Designing a minibinder against fructose PTS transporter subunit IIA

The target is fructose PTS transporter subunit IIA, or one domain of it.

Target sequence: MLISKKLINMNIQADNKNGIIDQLAILANADSRLNDLDTFRQAVYDREAEVSTSLGYSVAVPHGKTDAVREPFVCFAKSTKGVMWNKQLVHLVFMIGVPLDAEGNDYLNILANIARNIMNEEFRDDLFKTTDKNQVINIINNGEKEG

Starting binder sequence: MEALREFLEEMEELGRNNPEYADYEGFRNVVGFAPQILEYEDALKDEELAEEFLEIFERMLEHIKRKVEERERRQ

Folding the sequences together gives this model.
């Protein structure tokens, strides 16, 4: 339930990080994860403007905590060309939405799963090689269970 | 809980006080995680989750230092 195949873009094309955020927010809205698309996009933009969410490993985690989110969700995107994200070239994006009334555990559990997985070079290589959205979903969900 | 918070605050301060550390990709990666977590530090009252992050970051620092050293040896 955290992520579905509809929340995955296996080869996203954008000129900048806001283009990535826009496209993933549209997927989240179409999968009924948002109460208000524009409010969620602005929350993610505002958060990114405070301190960029690039993590290294060619990964970024743009996110928003807002009442425009119905339940916690994750979008995943892979960019073959990469996009500049605060002076780093990013190829893997995990966009995270959490409701405003969440205690924060939801976001941090998601982030912990991402952190554990992206340290593993084989994991990153498998994400680049796979065309299987179900494999992506399994990795994210199983990390939460292994916790 | 205080151990993880203190660790993350120290890493942020090291980055601010030592701008030359930004030249090391491994250090930039660890510092990149701190603000993502400190925004939600009240949620780290879950001791198990806080210990998980501390363990992750200790492993990440060791792994990143090794990669930085390997890259610099090629030059």
């Amino acid at each position: 339930m955290l992520i579905s195949k509809k929340l995955i873009n296996m080869n996203i094309q954008a000129d900048n990080k806001n283009g990535i955020i826009d496209q993933l927010a549209i997927l989240a809205n179409a999968d009924s994860r948002l109460n208000d698309l524009d409010t969620f996009r602005q929350a993610v933009y505002d958060r990114e403007a405070e301190v960029s969410t690039s993590l290294g490993y060619s990964v970024a985690v743009p996110h928003g905590k807002t009442d425009a989110v119905r339940e916690p969700f994750v979008c995943f995107a892979k960019s073959t060309k990469g996009v500049m994200w605060n002076k780093q070239l990013v190829h893997l994006v995990f966009m995270i939405g959490v409701p405003l009334d969440a205690e924060g555990n939801d976001y941090l559990n998601i982030l912990a799963n991402i952190a554990r997985n992206i340290m593993n070079e084989e994991f990153r290589d498998d994400l680049f090689k796979t065309t299987d959205k179900n494999q992506v979903i399994n990795i994210i969900n199983n990390g939460e269970k292994e916790g | 809980m205080e151990a993880l918070r203190e660790f993350l605050e120290e890493m942020e301060e090291l980055g601010r006080n030592n701008p030359e550390y930004a030249d090391y990709e491994g250090f930039r990666n660890v510092v990149g995680f701190a603000p993502q977590i400190l925004e939600y530090e009240d949620a780290l009252k879950d001791e198990e989750l806080a210990e998980e992050f501390l363990e992750i970051f200790e492993r990440m620092l060791e792994h990143i230092k090794r990669k930085v050293e390997e890259r610099e040896r090629r030059q």

All structures and outcomes here are computed rather than measured, so any effect on binding is a prediction that may be mistaken.

The first variant changes the binder from G to Y at position 32, F to I at position 33 and F to L at position 53. It underperforms the starting design in silico. In that design, G32 in helix 3 has no steady contact, its neighbor F33 rests on target L55 and L111, and F53 in helix 5 lies against target L108, L111 and A112. The variant cannot be placed on the target with confidence. Shrinking both aromatic side chains may leave this hydrophobic patch poorly covered, but the mutations cannot be judged separately. The starting design remains the template, the best design so far, on which the next variant is built.

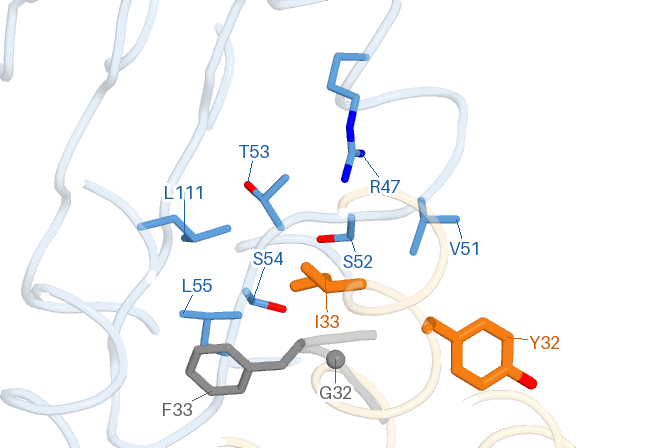
F to I at position 33 and G to Y at position 32 near target V51, L55 and L111, with old side chains in gray, new ones in orange and target residues in blue. Throughout, dashed lines are the polar contacts of just the one model drawn; only those that persist from model to model count as bonds in the text.

Changing F to W at position 33 gives a variant that outperforms the template in silico. W33 meets the same target residues, L55 and L111, and its larger ring system plausibly covers them more fully. Elsewhere, binder Q36 gains a hydrogen bond to target E50 and binder L49 reaches target N105, while binder I56 loses touch with target R116. This variant becomes the template.

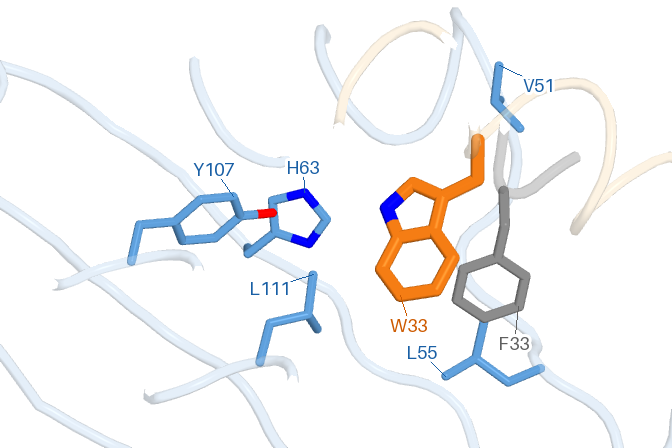
F to W at position 33 near target L55 and L111, with the old binder laid onto the new pose.

With W to V at position 33, the design underperforms in silico by a wide margin. The tryptophan spans target L55 and L111, whereas the valine variant has no reliable pose. Valine is hydrophobic but much shorter, and in this template the rest of the interface may be unable to make up for the lost bulk. W33 stays.

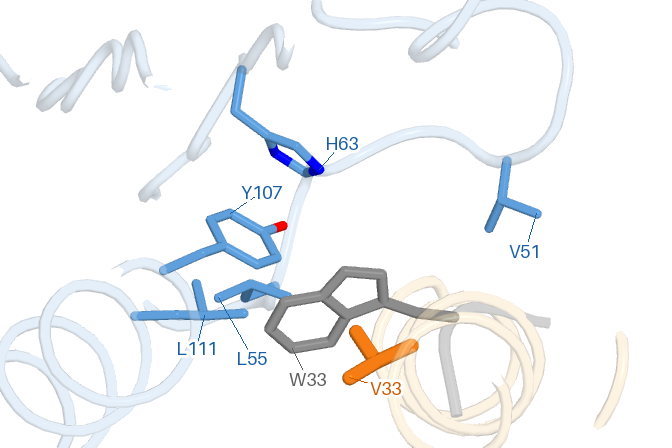
W to V at position 33 near target L55 and L111, with the variant laid onto the earlier design's pose.

The mutation L to K at position 44 strongly underperforms in silico. L44, in binder helix 4, sits against target L108, and with lysine the predicted arrangement becomes uncertain. A likely reason is that a charged group is costly to bury against a leucine, which offers it no polar partner. The template keeps L44.

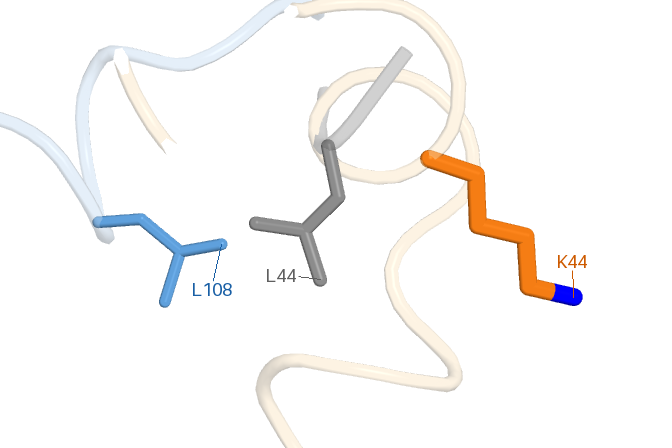
L to K at position 44 beside target L108.

The next variant combines Q to F at position 36, I to V at position 37 and H to R at position 63. In silico, it underperforms heavily. In the template's helix 3, Q36 hydrogen bonds to target R47 and E50, and I37 touches target L108. Binder H63, in helix 5, leans on target Y57. No dependable pose emerges for the variant. Phenylalanine cannot make the glutamine's hydrogen bonds, which may contribute, but the loss belongs to the set as a whole, and none of it is kept.

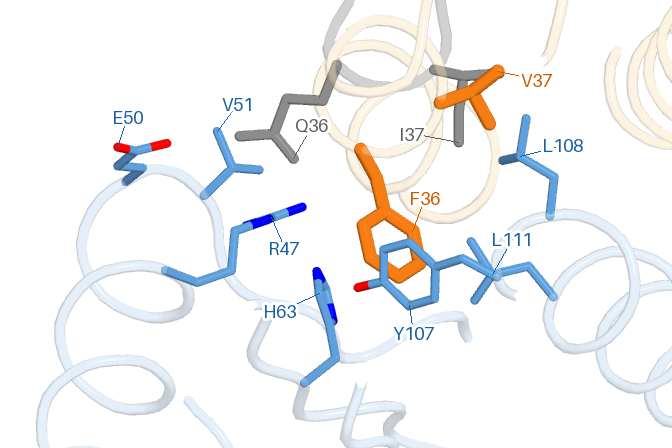
Q to F at position 36 and I to V at position 37 near target R47, E50 and L108.

On its own, H to K at binder position 63 also greatly underperforms in silico. The histidine ring lies against target Y57, while the lysine variant cannot be confidently docked. A long, flexible, positively charged side chain may be a poor substitute beside this tyrosine. The template is unchanged.

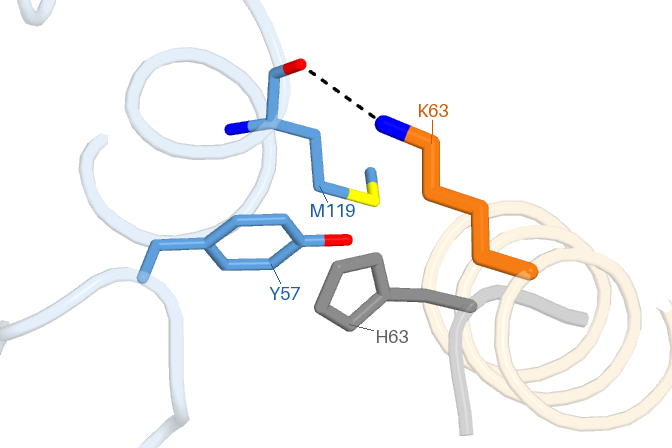
H to K at binder position 63 near target Y57 and M119.

A variant with E to Q at position 25 underperforms sharply in silico. E25, in binder helix 3, lies against K87 and Q88 of the target, and the mutation leaves the pose in doubt. Glutamine has nearly the same shape as glutamate but no charge, so attraction to the region around target K87 may matter, although the template shows no salt bridge there. E25 is retained.

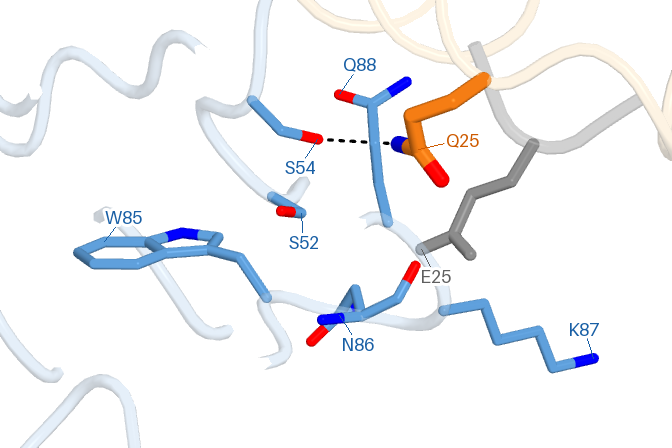
E to Q at position 25 near target N86, K87 and Q88.

Changing A to G at position 43 underperforms in silico. A43, in binder helix 4, fits against G104 and N105 of a target helix, and the glycine variant has no trustworthy placement. Glycine removes the methyl group that makes this close fit and also tends to loosen helices, so either effect could be responsible. The template keeps its alanine.

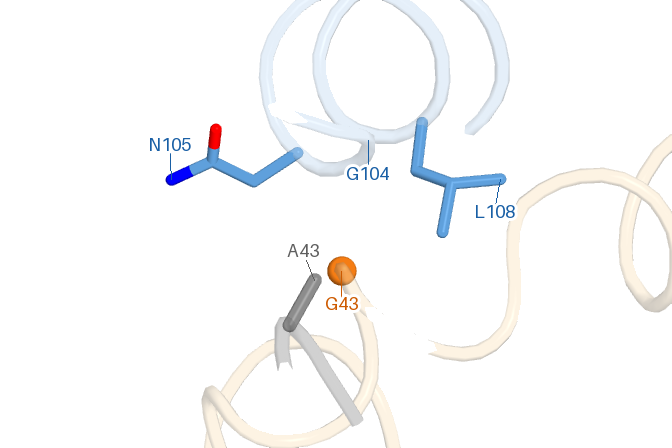
A to G at position 43 near target G104, N105 and L108.

With H to S at binder position 63, the variant underperforms the template in silico. The histidine's contact with target Y57 again gives way to an uncertain pose. Serine can form hydrogen bonds, but it may be too short to engage the tyrosine well. The mutation is dropped.

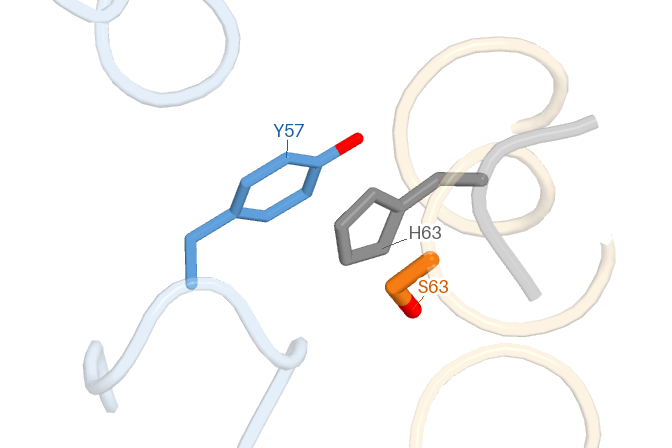
H to S at binder position 63 beside target Y57, with the variant laid onto the earlier design's pose.

The mutation Q to E at position 36 outperforms the template in silico by a wide margin. Q36 hydrogen bonds to target R47 and E50. E36 gives up the bond to E50, forms a salt bridge with R47, and hydrogen bonds to the target's H63 and Y107. Binder N29 also reaches target V51 and binder Y40 bonds to target K65, while binder L49 leaves target N105. Since the side chain hardly changes in size, the gain probably comes from placing a negative charge among a positive residue and hydrogen bond donors. The template now carries W33 and E36.

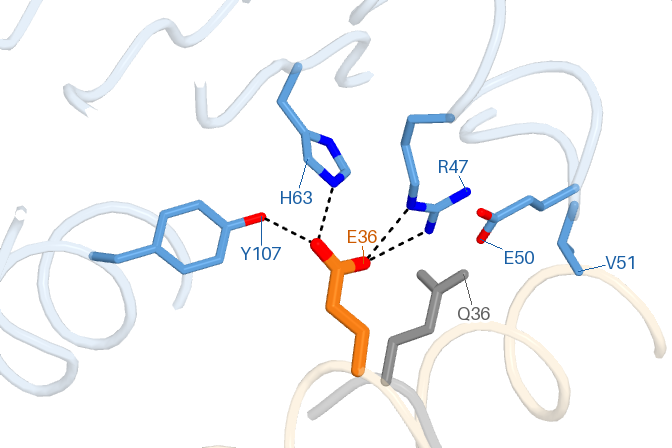
Q to E at position 36 near target R47, E50, H63 and Y107.

Changing H to D at binder position 63 greatly underperforms in silico. D63 keeps the histidine's contact with target Y57 and adds a hydrogen bond to it. However, binder M60 moves from target L55 to Y57, binder N29 leaves target V51, and binder E25 loses a hydrogen bond to target N86 while touching Q88. These shifts may outweigh the new bond in this template, though they do not clearly explain so large a drop. The histidine stays.

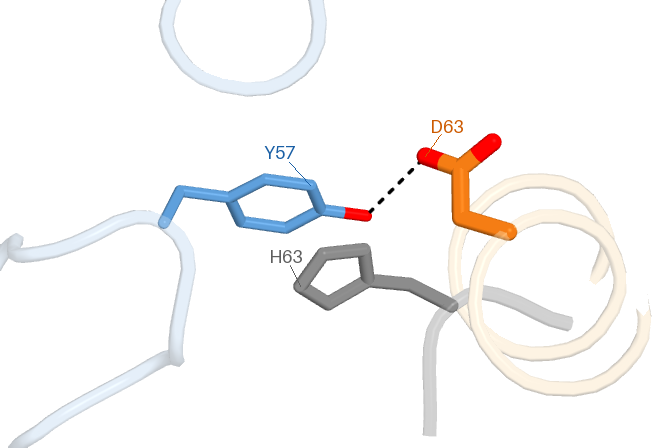
H to D at binder position 63 beside target Y57.

A variant with P to A at position 35 outperforms the template in silico. Neither residue makes steady contact with the target, so the effect is probably indirect: proline disrupts backbone hydrogen bonding, and alanine may let binder helix 3 settle more regularly. Binder W33 trades target H63 for A115, and binder A43 reaches target L108. The hydrogen bonds from binder E36 to target Y107 and from binder Y40 to target K65 disappear, so neither seems essential. A35 joins the template.

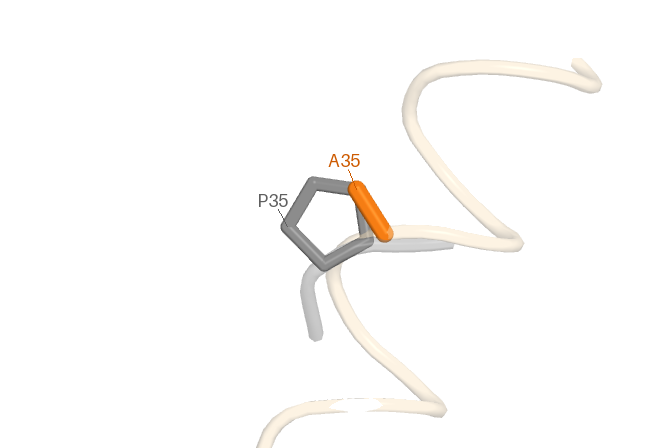
P to A at position 35, with no target residue close enough to be drawn.

Together, N to T at position 29, Y to S at position 40 and E to D at position 52 underperform severely in silico. In binder helix 3, T29 retains the asparagine's hydrogen bond to the backbone of target S54 and adds one to that of S52, but loses the bond to Q88. Y40, in a binder loop, covers target G104, Y107 and L108, whereas S40 only grazes L108. In helix 5, E52 touches target A112 and forms a salt bridge with R116, which the shorter D52 scarcely reaches. Lost reach at positions 40 and 52 is a plausible cause, although no mutation is isolated. The template stands.

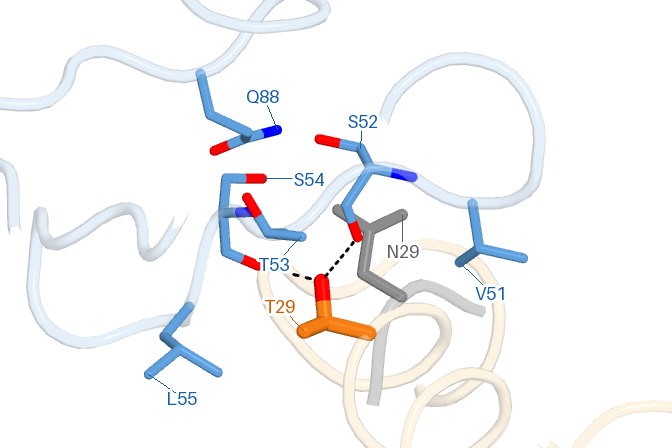
N to T at position 29 near target S52, S54, L55 and Q88.

Another variant brings V to A at position 30, L to D at position 44 and E to Y at position 52. It strongly underperforms in silico. In the template, V30 in helix 3 brushes target L55, L44 rests on target L108, and E52 pairs with target R116. The variant's pose is too uncertain to read. A charge at position 44 would pose the same problem as lysine did, but the other mutations may share the blame. None is carried forward.

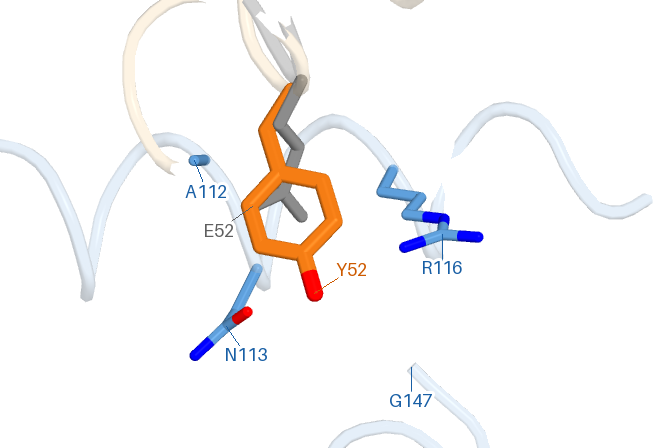
E to Y at position 52 near target A112, N113 and R116.

With G to A at position 32, the variant performs about level with the template in silico. The glycine only skims target V51, and the added methyl group makes fuller contact with it. This small addition brings no clear predicted benefit, and G32 remains.

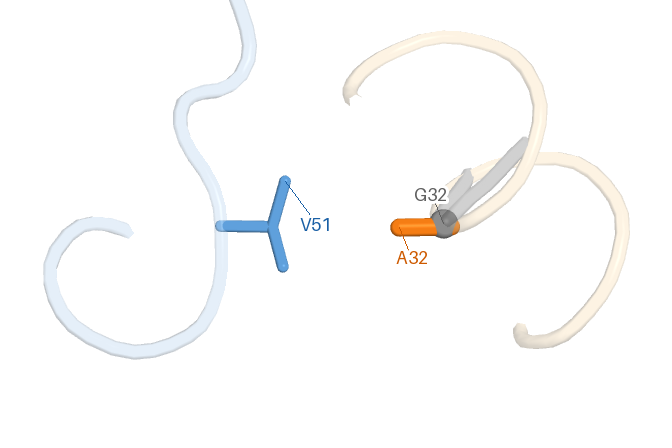
G to A at position 32 beside target V51.

The mutation V to W at position 30 underperforms by a large margin in silico. Valine lightly touches target L55, but the much larger tryptophan finds no steady partner. The binder shifts on the target, losing the hydrogen bond from its N29 to target Q88 and the contact of its M60 with target L55. The ring may not fit here without displacing its surroundings. V30 is kept.

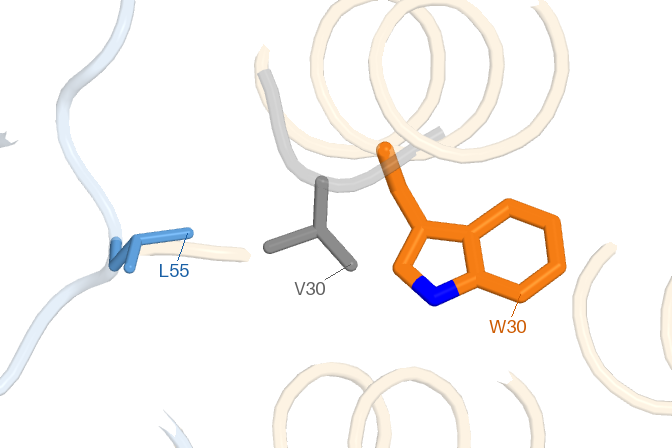
V to W at position 30 beside target L55.

Combining V to M at position 30, L to I at position 49 and E to Y at position 52 underperforms in silico. M30 loses the valine's light touch on target L55. In helix 5, I49 extends the leucine's contact with target L108 to N105 and N109. Y52 lies against target A112 and R116 and hydrogen bonds to N113, but cannot form the glutamate's salt bridge. Binder I56 reaches target R116, and binder N29 loses its bond to target Q88. The added contacts may not repay the lost charge pair, though the mutations cannot be separated. The template is retained.

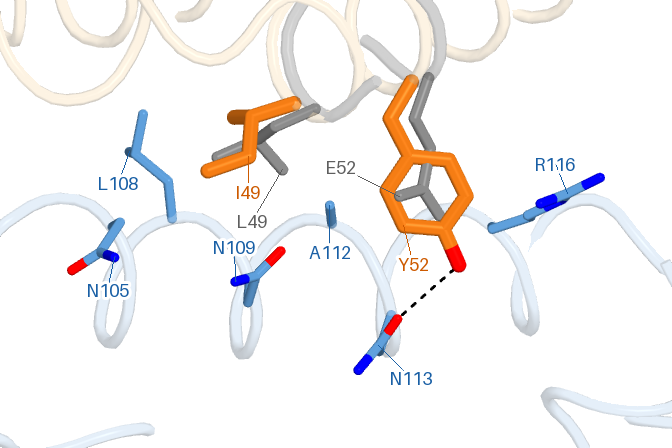
L to I at position 49 and E to Y at position 52 near target L108, N109, N113 and R116.

A variant with W to V at position 33, I to V at position 37 and H to D at position 63 outperforms the template in silico. Where W33 touches target L55, L111 and A115, V33 touches only L55. V37 keeps the isoleucine's contact with target L108, and binder D63 adds a hydrogen bond to target Y57. Binder M60 leaves target L55 for Y57 and A115, binder I56 reaches target R116, and binder N29 loses its bond to target Q88. V33 and D63 each fared badly alone in earlier templates, so their effects evidently depend on context. Smaller side chains in helix 3 may let helix 5 settle differently against the target, but no single mutation can take the credit. All three are kept.

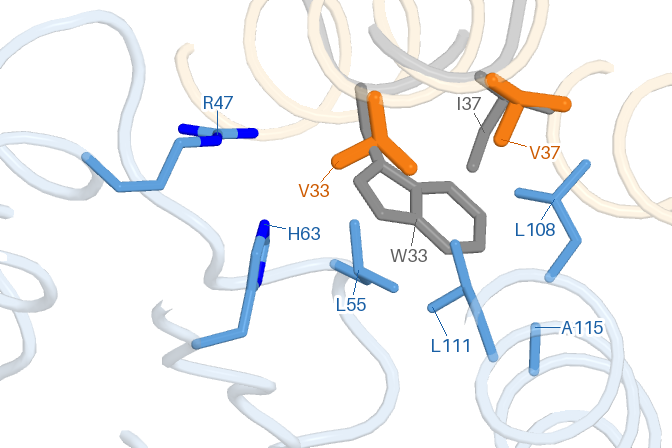
W to V at position 33 and I to V at position 37 near target L55, L108, L111 and A115.

This last variant is the best overall. It carries V33, A35, E36, V37 and D63, has a confidently predicted interface, and far outperforms the starting design in silico.

Final binder sequence: MEALREFLEEMEELGRNNPEYADYEGFRNVVGVAAEVLEYEDALKDEELAEEFLEIFERMLEDIKRKVEERERRQ

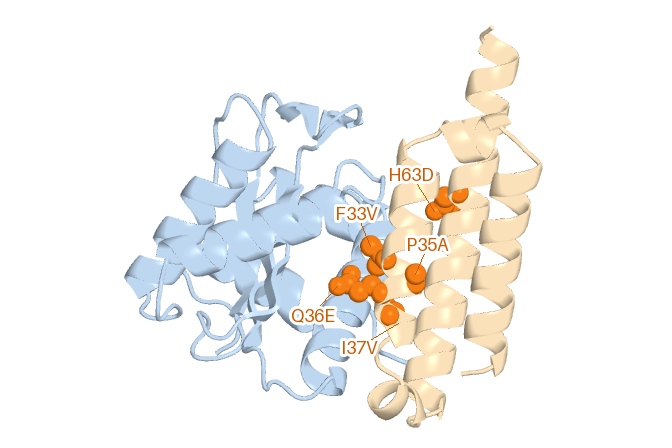
The whole final complex, with the target in pale blue, the binder in pale orange and side chains that differ from the start as orange spheres.

The predictions favor a binder that covers the target's helical face from G104 to M119 with mostly nonpolar side chains. Binder V37, Y40, L44, L49 and F53 gather around target L108, binder A43 fits against target G104 and N105, and binder I56 and M60 extend the cover over target A115 and M119. Around this core, the predictions favor acidic residues. The clearest case is glutamate at position 36, facing target R47 and H63, followed by glutamate at position 25, beside target N86 and K87. Glutamate at position 52 reaches target R116, though its value is never tested alone. Alanine is preferred to proline at position 35.

Positions 33 and 63 are best chosen with their surroundings in mind. Tryptophan against target L55 and histidine against target Y57 do best when these positions are varied singly, while valine and aspartate are favored in combination with V37. The predictions argue against a charge at position 44, glycine at position 43, a bulky residue at position 30, a neutral amide in place of glutamate at position 25 or 36, and lysine or serine at position 63.